# Designing a nanobody against the prefoldin alpha subunit

The target is the alpha subunit of prefoldin from Blastocladiales.

Target sequence: MAEAAFQKMLEEIQAKSSEYNRQLVQVRTQIQLKERERKVSEIQIRELEAAGTKTNTFVSVGKMFLQMPQPTIVNQLQMKVASLADDVAVLTKKQAYLVKSVADCQSALNEAIKQMQSA

Starting nanobody, numbered sequentially along the chain: QVQLVESGGALVQPGGSLRLSCAASGFISRISIARWYRQAPGKEREWVAGMIPRLDIKSYEDSVKGRFTISRDDARNTVYLQMNSLKPEDTAVYYCNVFADRNYWGQGTQVTVSS

Backbone model:
């Protein structure tokens, strides 16, 4: 029957929309966490640079702290900031894809309704 | 006026395969929704398969699941129905229906499955 086929199509569109929204929540959460970590690392770099190069600093290695020269720590933090920025860029592209995919579900739902009404 | 044209219907033996095609006689917008229907003699038209290409959604009537596959060639804006493991009860006139800028129907193609 045409109505049963139409309802099945609507259910599949809605299932796709729910899955895309679930993934979108996950991606947004990951972006927030990585942006927070990037900001913390940037603050750490500024604080170390303000303290100057003569200060010995320690970094956490598991549950231990190792004395490390400030230029090496700053370099490691700069690499971390760059890596987090790259991660966010990839996730932002995925976020854009998911936003478009949710919008496509709404468009497909509207088209299915139009097809049923004109048939 | 633009019409859909189904092709590929034939006489085949049980267990055989056919591929039906559905193409417009002129220009139509990109297909948003495609469906195949069939009508056996003395019976009402029934839905067989449907797809929504944008979402990669395909759905099938229970009796044809696993045997039939609906698809679309984006470049040619053409819809297909691959029918495998054909049975005598699949004998019918098969109709294509698409929604693009509006609803379009074809005139049908005869599929006969007989030994």
């Amino acid at each position: 029957m045409a109505e049963a086929a139409f309802q099945k199509m609507l259910e599949e569109i809605q299932a796709k929309s729910s899955e895309y929204n679930r993934q979108l929540v996950q991606v947004r959460t990951q972006i927030q966490l990585k942006e927070r970590e990037r900001k913390v690392s940037e603050i750490q770099i500024r604080e170390l640079e303000a303290a100057g190069t003569k200060t010995n600093t320690f970094v956490s290695v598991g549950k231990m702290f190792l004395q490390m020269p400030q230029p090496t720590i700053v370099n490691q933090l700069q690499m971390k900031v760059a890596s987090l920025a790259d991660d966010v860029a990839v996730l932002t592209k995925k976020q854009a894809y998911l936003v478009k995919s949710v919008a496509d579900c709404q468009s497909a739902l509207n088209e299915a309704i139009k097809q049923m009404q004109s048939a | 006026q633009v019409q859909l044209v189904e092709s590929g219907g034939a006489l085949v033996q049980p267990g055989g395969s056919l591929r039906l095609s559905c193409a417009a006689s002129g220009f139509i917008s990109r297909i948003s929704i495609a469906r195949w229907y069939r009508q056996a003699p003395g019976k009402e038209r029934e839905w067989v398969a449907g797809m929504i290409p944008r979402l990669d959604i395909k759905s099938y009537e229970d009796s044809v699941k696993g045997r039939f596959t609906i698809s679309r060639d984006d470049a040619r804006n053409t819809v297909y129905l691959q029918m495998n493991s054909l049975k005598p009860e699949d004998t019918a006139v098969y109709y294509c229906n698409v929604f693009a800028d509006r609803n379009y129907w074809g005139q049908g193609t005869q599929v006969t499955v007989s030994s």

Every structure and binding outcome here is a computed prediction, not a measurement.

## CDR1 and CDR2 against the target's helices

Problem: Binder I33 in CDR1 lies against target M9, E111, A112 and Q115. What happens on changing I to P at position 33?

Solution: Predicted affinity is about the same, so the starting design remains the running best. Proline only grazes Q115, but binder I31 and R54 gain contacts around target D104, which may compensate.

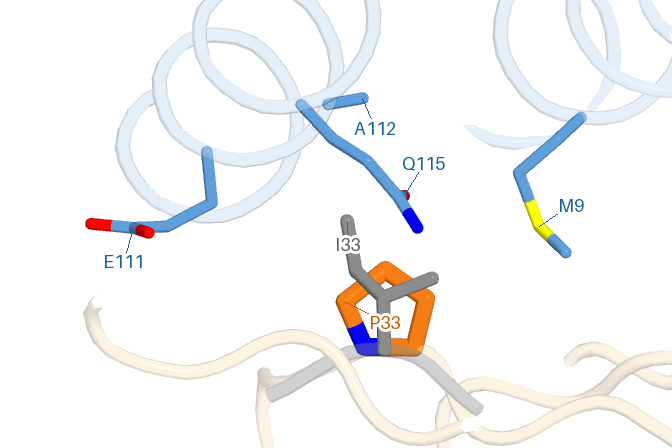
I to P at position 33 beside target M9, E111, A112 and Q115, with the old side chain gray, the new one orange and the target's residues blue. Dashes in these pictures mark polar contacts in a single prediction; the description keeps to bonds found in a majority of the models.

Problem: Binder S59 in CDR2 touches target K8. How does S to M at position 59 fare?

Solution: Predicted affinity is higher, and this mutant becomes the running best. Methionine reaches target M9 and E12 as well as K8, while binder R54 gains a salt bridge to target D104. The longer, nonpolar side chain probably covers helix surface that serine leaves exposed.

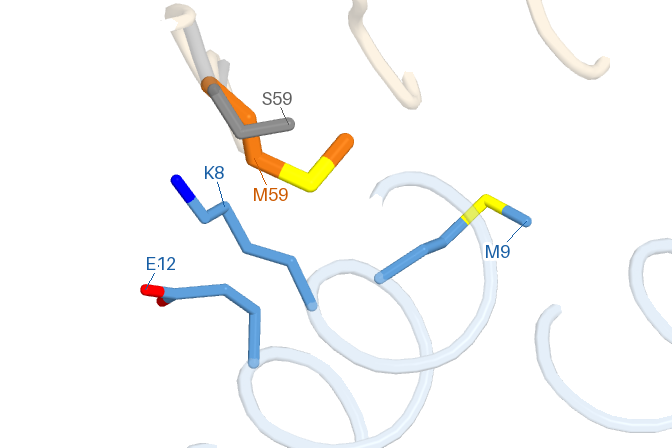
S to M at position 59, with target K8, M9 and E12.

Problem: Binder S32 in CDR1 rests against target E111 and hydrogen-bonds to it. What follows from S to A at position 32?

Solution: The mutant has higher predicted affinity and is the new running best. Alanine still touches E111, which now forms a salt bridge with binder R30. Removing the hydroxyl may free the glutamate for this charged partner.

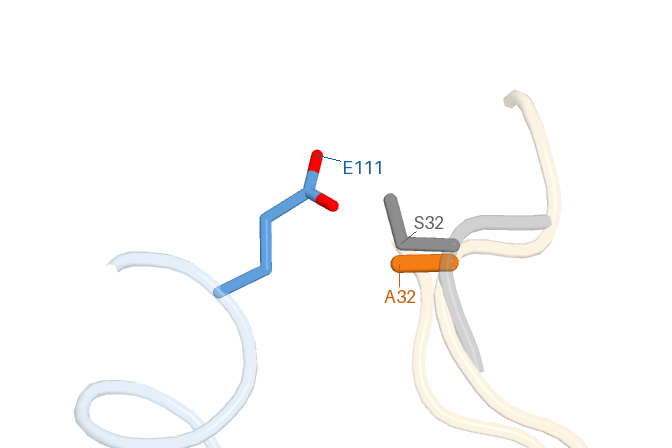
S to A at position 32, with target E111.

## CDR3 and the CDR2 edge

Problem: Binder F99 in CDR3 sits against target E111, K114 and Q115. What is the effect of F to H at position 99?

Solution: Predicted affinity is far lower, and the change is dropped. No reliable binding arrangement emerges. Histidine's smaller, polar ring may be a poor cover for the hydrocarbon portions of these long target side chains.

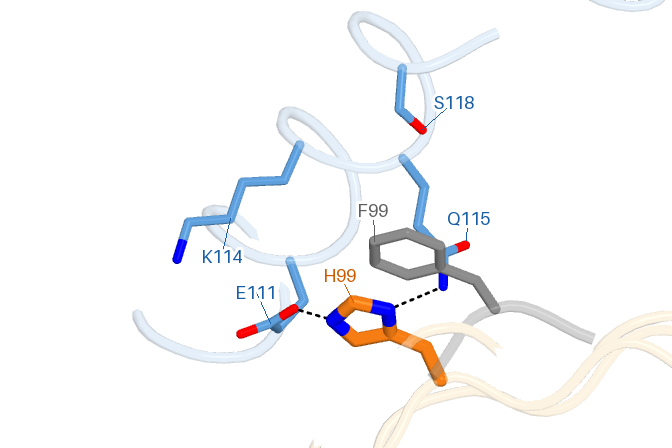
F to H at position 99, with target E111, K114, Q115 and S118.

Problem: With binder F99 still against target E111, K114 and Q115, what about F to L at position 99?

Solution: This mutant is also discarded, with much lower predicted affinity. Its placement on the target is uncertain. Leucine is hydrophobic, so the site seems to need phenylalanine's size or flat shape as well.

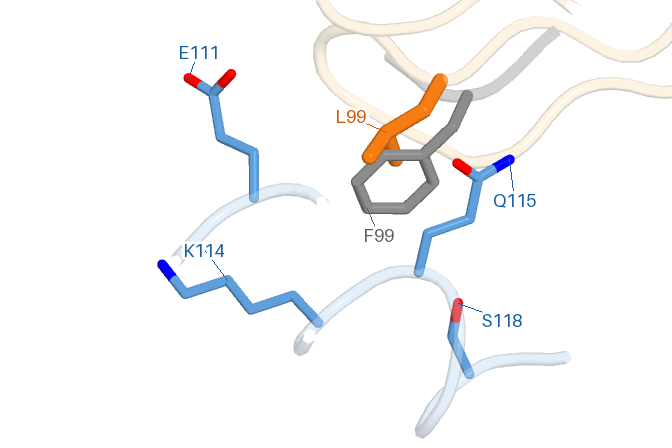
F to L at position 99, with target E111, K114, Q115 and S118.

Problem: Binder D56 in CDR2 only brushes target K16. What does D to N at position 56 do?

Solution: Predicted affinity is essentially unchanged, and the running best keeps aspartate. Asparagine makes no lasting contact with the target. The negative charge apparently contributes little, despite the nearby lysine.

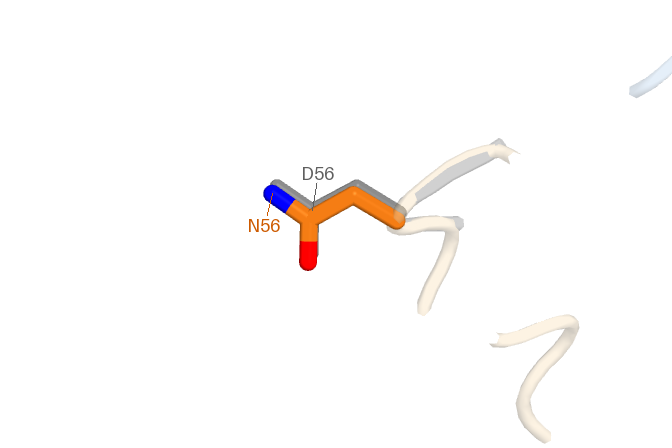
D to N at position 56, with no target residue close enough to draw.

Problem: Target E111, K114 and Q115, the neighbors of binder F99, can all form hydrogen bonds. How does F to Q at position 99 turn out?

Solution: Far lower predicted affinity rules it out. The complex cannot be modelled with confidence. A flexible amide probably cannot replace the broad contact of a ring, even among polar neighbors.

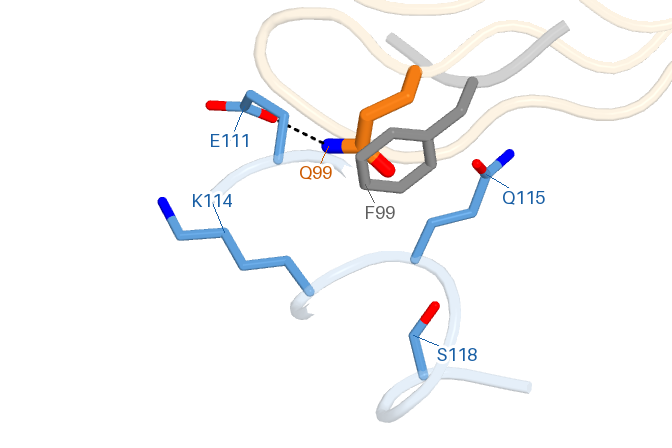
F to Q at position 99, with target E111, K114, Q115 and S118.

Problem: Binder F99 lays a bulky ring across target E111, K114 and Q115. What comes of F to S at position 99?

Solution: Predicted affinity is much lower, so phenylalanine stays. Again there is no dependable bound structure. Serine is presumably too short to cover this patch.

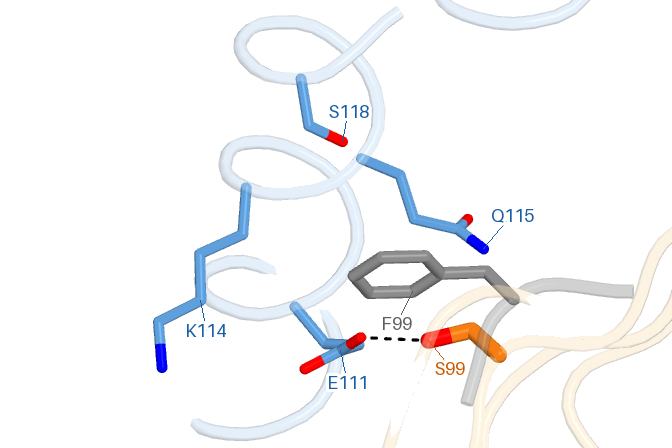
F to S at position 99, with target E111, K114, Q115 and S118.

Problem: Binder M59 in CDR2 spans target K8, M9 and E12. With A32 now in place, what results from M to S at position 59?

Solution: The reversal gives lower predicted affinity, and methionine is retained. Serine touches only K8. This supports the inference that reaching M9 and E12 is what makes methionine useful.

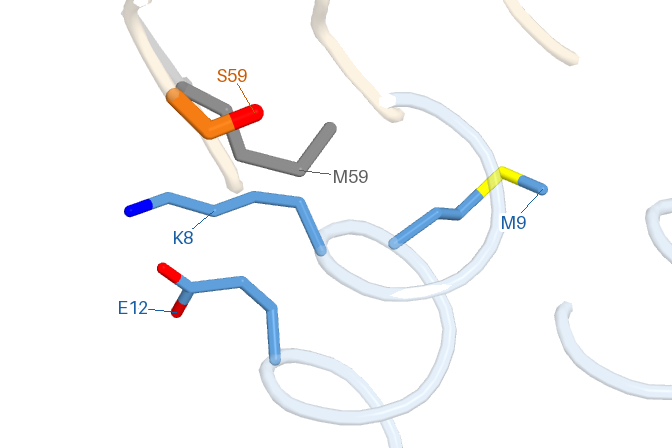
M to S at position 59, with target K8, M9 and E12.

## The hydrophobic side chains of CDR2

Problem: Binder L55 nestles among target I13, D104, C105 and A108, with a backbone hydrogen bond to target K16. How does L to Y at position 55 compare?

Solution: Predicted affinity is far lower, and the mutant is set aside. The nanobody is modelled in a different position, where tyrosine touches target L77 and hydrogen-bonds to target K80. The original site is probably too tight for the larger ring.

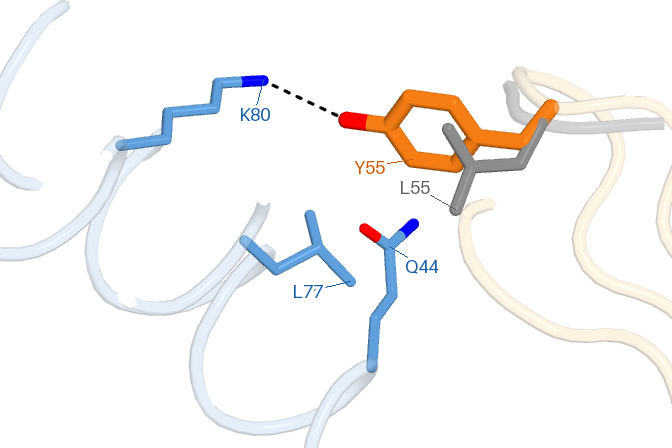
L to Y at position 55, with the earlier binder overlaid and target Q44, L77 and K80 drawn.

Problem: Binder I52 meets the nonpolar target residues M9 and I13. What happens with I to L at position 52?

Solution: Predicted affinity holds about level, and the running best is unchanged. Leucine keeps both contacts, although binder N97 loses its hydrogen bond to target Q115. Size and nonpolar character seem to matter more than branching.

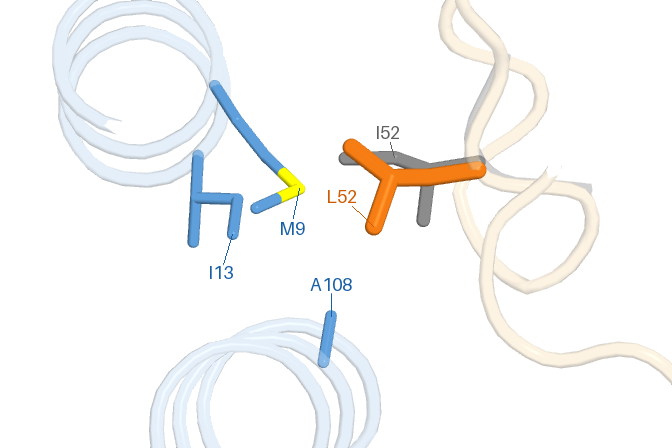
I to L at position 52, with target M9, I13 and A108.

Problem: Starting again from binder I52 against target M9 and I13, what does I to T at position 52 bring?

Solution: With far lower predicted affinity, this change is rejected. No trustworthy placement is found. Threonine branches like isoleucine but is shorter and polar, so it likely leaves this hydrophobic patch poorly covered.

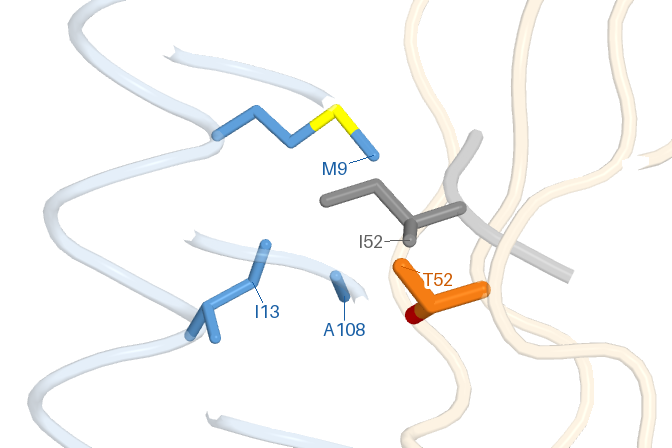
I to T at position 52, with target M9, I13 and A108.

Problem: Binder I57 lies along target E12, I13 and K16. What is the result of I to H at position 57?

Solution: Predicted affinity is lower, so isoleucine remains. Histidine hydrogen-bonds to E12 and touches K16 but loses I13, and binder L55 loses its backbone hydrogen bond to K16. The new polar contact apparently does not repay these losses.

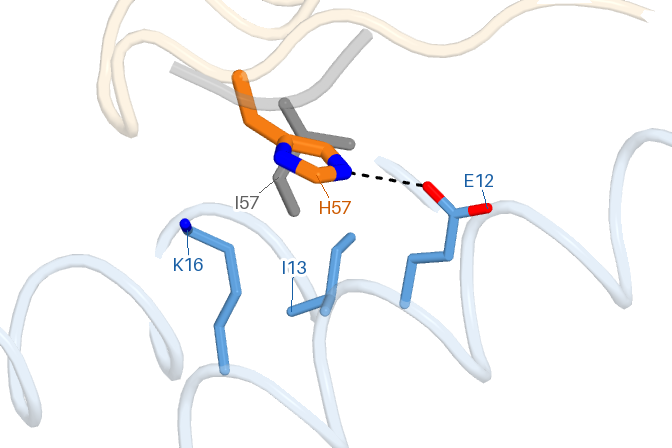
I to H at position 57, with target E12, I13 and K16.

## Around target M9, E111 and Q115

Problem: Binder R35 in CDR1 hydrogen-bonds to target Q115. How does R to H at position 35 perform?

Solution: Higher predicted affinity makes this mutant the running best. Histidine keeps the hydrogen bond and touches target M9, while binder I33 regains contact with target E111 and framework R45 reaches target M1. Replacing the bulky arginine may let the surfaces settle together.

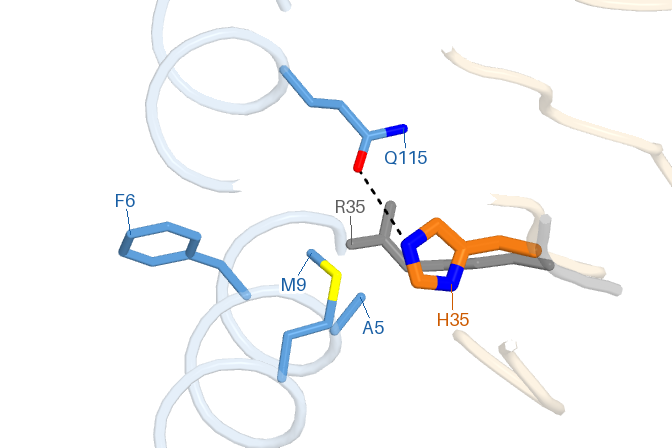
R to H at position 35, with target A5, F6, M9 and Q115.

Problem: Binder H35 now touches target M9 and hydrogen-bonds to target Q115. What follows from H to N at position 35?

Solution: Predicted affinity hardly moves, and histidine is kept. Asparagine only skims target A5 and Q115. Histidine's particular contacts therefore seem dispensable, and the earlier gain may owe more to removing arginine.

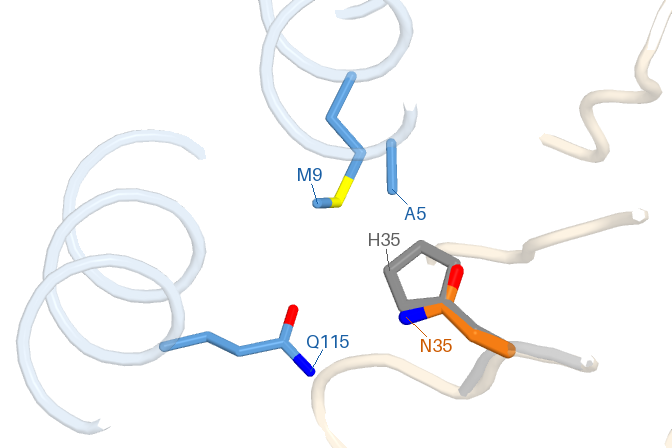
H to N at position 35, with target A5, M9 and Q115.

Problem: Binder F99 in CDR3 still covers target E111, K114 and Q115. In this background, what does F to K at position 99 do?

Solution: Predicted affinity is far lower, leaving the running best as it is. Lysine touches only Q115 and forms no salt bridge with E111, which also loses binder R30 and A32. The phenyl ring may help hold neighboring CDR1 against the target.

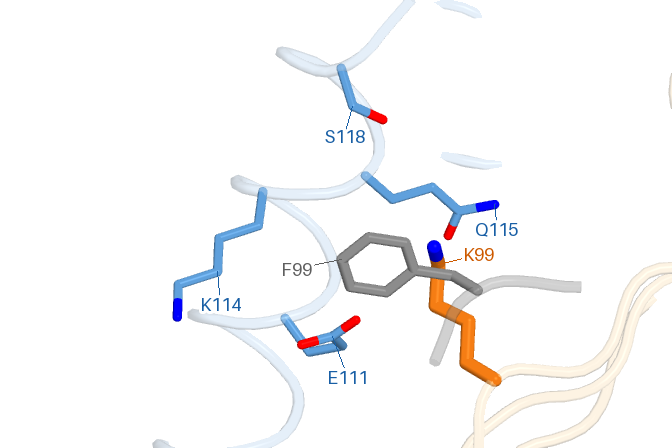
F to K at position 99, with target E111, K114, Q115 and S118.

Problem: Binder I52 in CDR2 contacts target M9 and I13. With H35 present, how does I to T at position 52 fare?

Solution: The mutant has lower predicted affinity and is not kept, though the drop is smaller than before. Threonine has no stable target contact, and binder H35 loses M9. Again, a larger nonpolar side chain seems necessary.

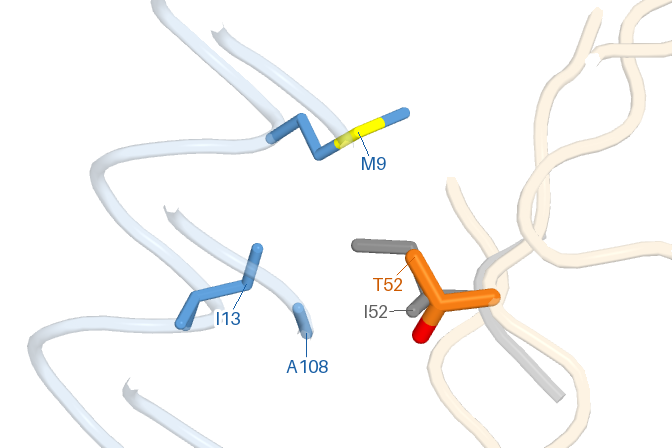
I to T at position 52 in the H35 background, with target M9, I13 and A108.

Problem: Binder A32 in CDR1 touches the acidic target E111. What comes of A to K at position 32?

Solution: There is no clear difference in predicted affinity, so alanine stays. Lysine rests against E111 without a salt bridge, perhaps because binder R30 and R54 already pair with it. Small size is apparently not required here.

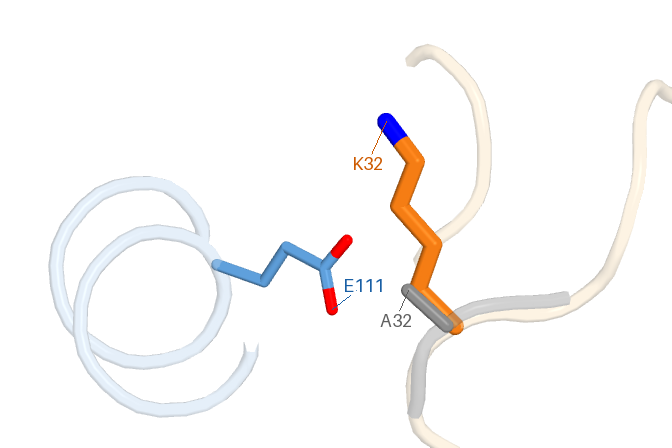
A to K at position 32, with target E111.

Problem: Binder H35 contacts target M9 and Q115. What is the effect of H to K at position 35?

Solution: Predicted affinity is about the same, and the running best stands. Lysine hydrogen-bonds to Q115 but loses M9. Since it is positively charged too, arginine's drawback may lie in its bulky tip, though the contacts do not settle this.

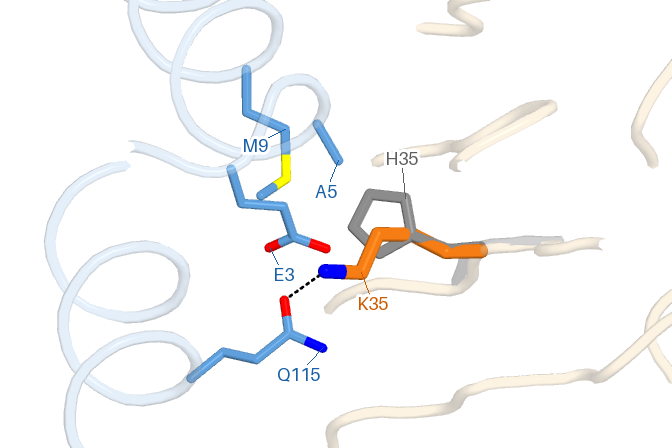
H to K at position 35, with target E3, A5, M9 and Q115.

## What this target wants from a binder

The best design overall combines S to A at position 32, R to H at position 35 and S to M at position 59. Its interface is confidently modelled, and its predicted affinity is far higher than that of the starting design.

Final sequence: QVQLVESGGALVQPGGSLRLSCAASGFISRIAIAHWYRQAPGKEREWVAGMIPRLDIKMYEDSVKGRFTISRDDARNTVYLQMNSLKPEDTAVYYCNVFADRNYWGQGTQVTVSS

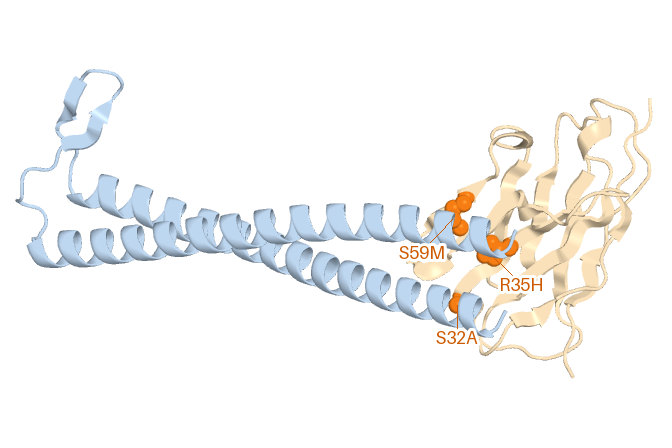
The final complex, with the target pale blue, the binder pale orange and the side chains that differ from the start as orange spheres.

The predictions favor nonpolar CDR2 side chains along the target helix running through K8, M9, E12, I13 and K16. That means isoleucine or leucine at binder position 52, leucine at 55, isoleucine at 57 and methionine at 59. Threonine at 52, tyrosine at 55, histidine at 57 and serine at 59 all lower predicted affinity.

Against target E111, K114 and Q115, they strongly favor phenylalanine at binder position 99. Histidine, leucine, glutamine, serine and lysine are all to be avoided there, while other large aromatics remain untested. Nearby, binder R30 and R54 form salt bridges with target E111, and binder N97 and N103 hydrogen-bond to target Q115, although no mutant tests these binder positions directly.

CDR1 allows more choice. The predictions favor alanine over serine at binder position 32, with lysine comparable to alanine, and histidine over arginine at 35, with asparagine and lysine comparable to histidine. Proline at 33 and asparagine at CDR2 position 56 make little difference. Overall, they favor well-fitted nonpolar contact with the helices over trading it for a possible hydrogen bond or charge pair.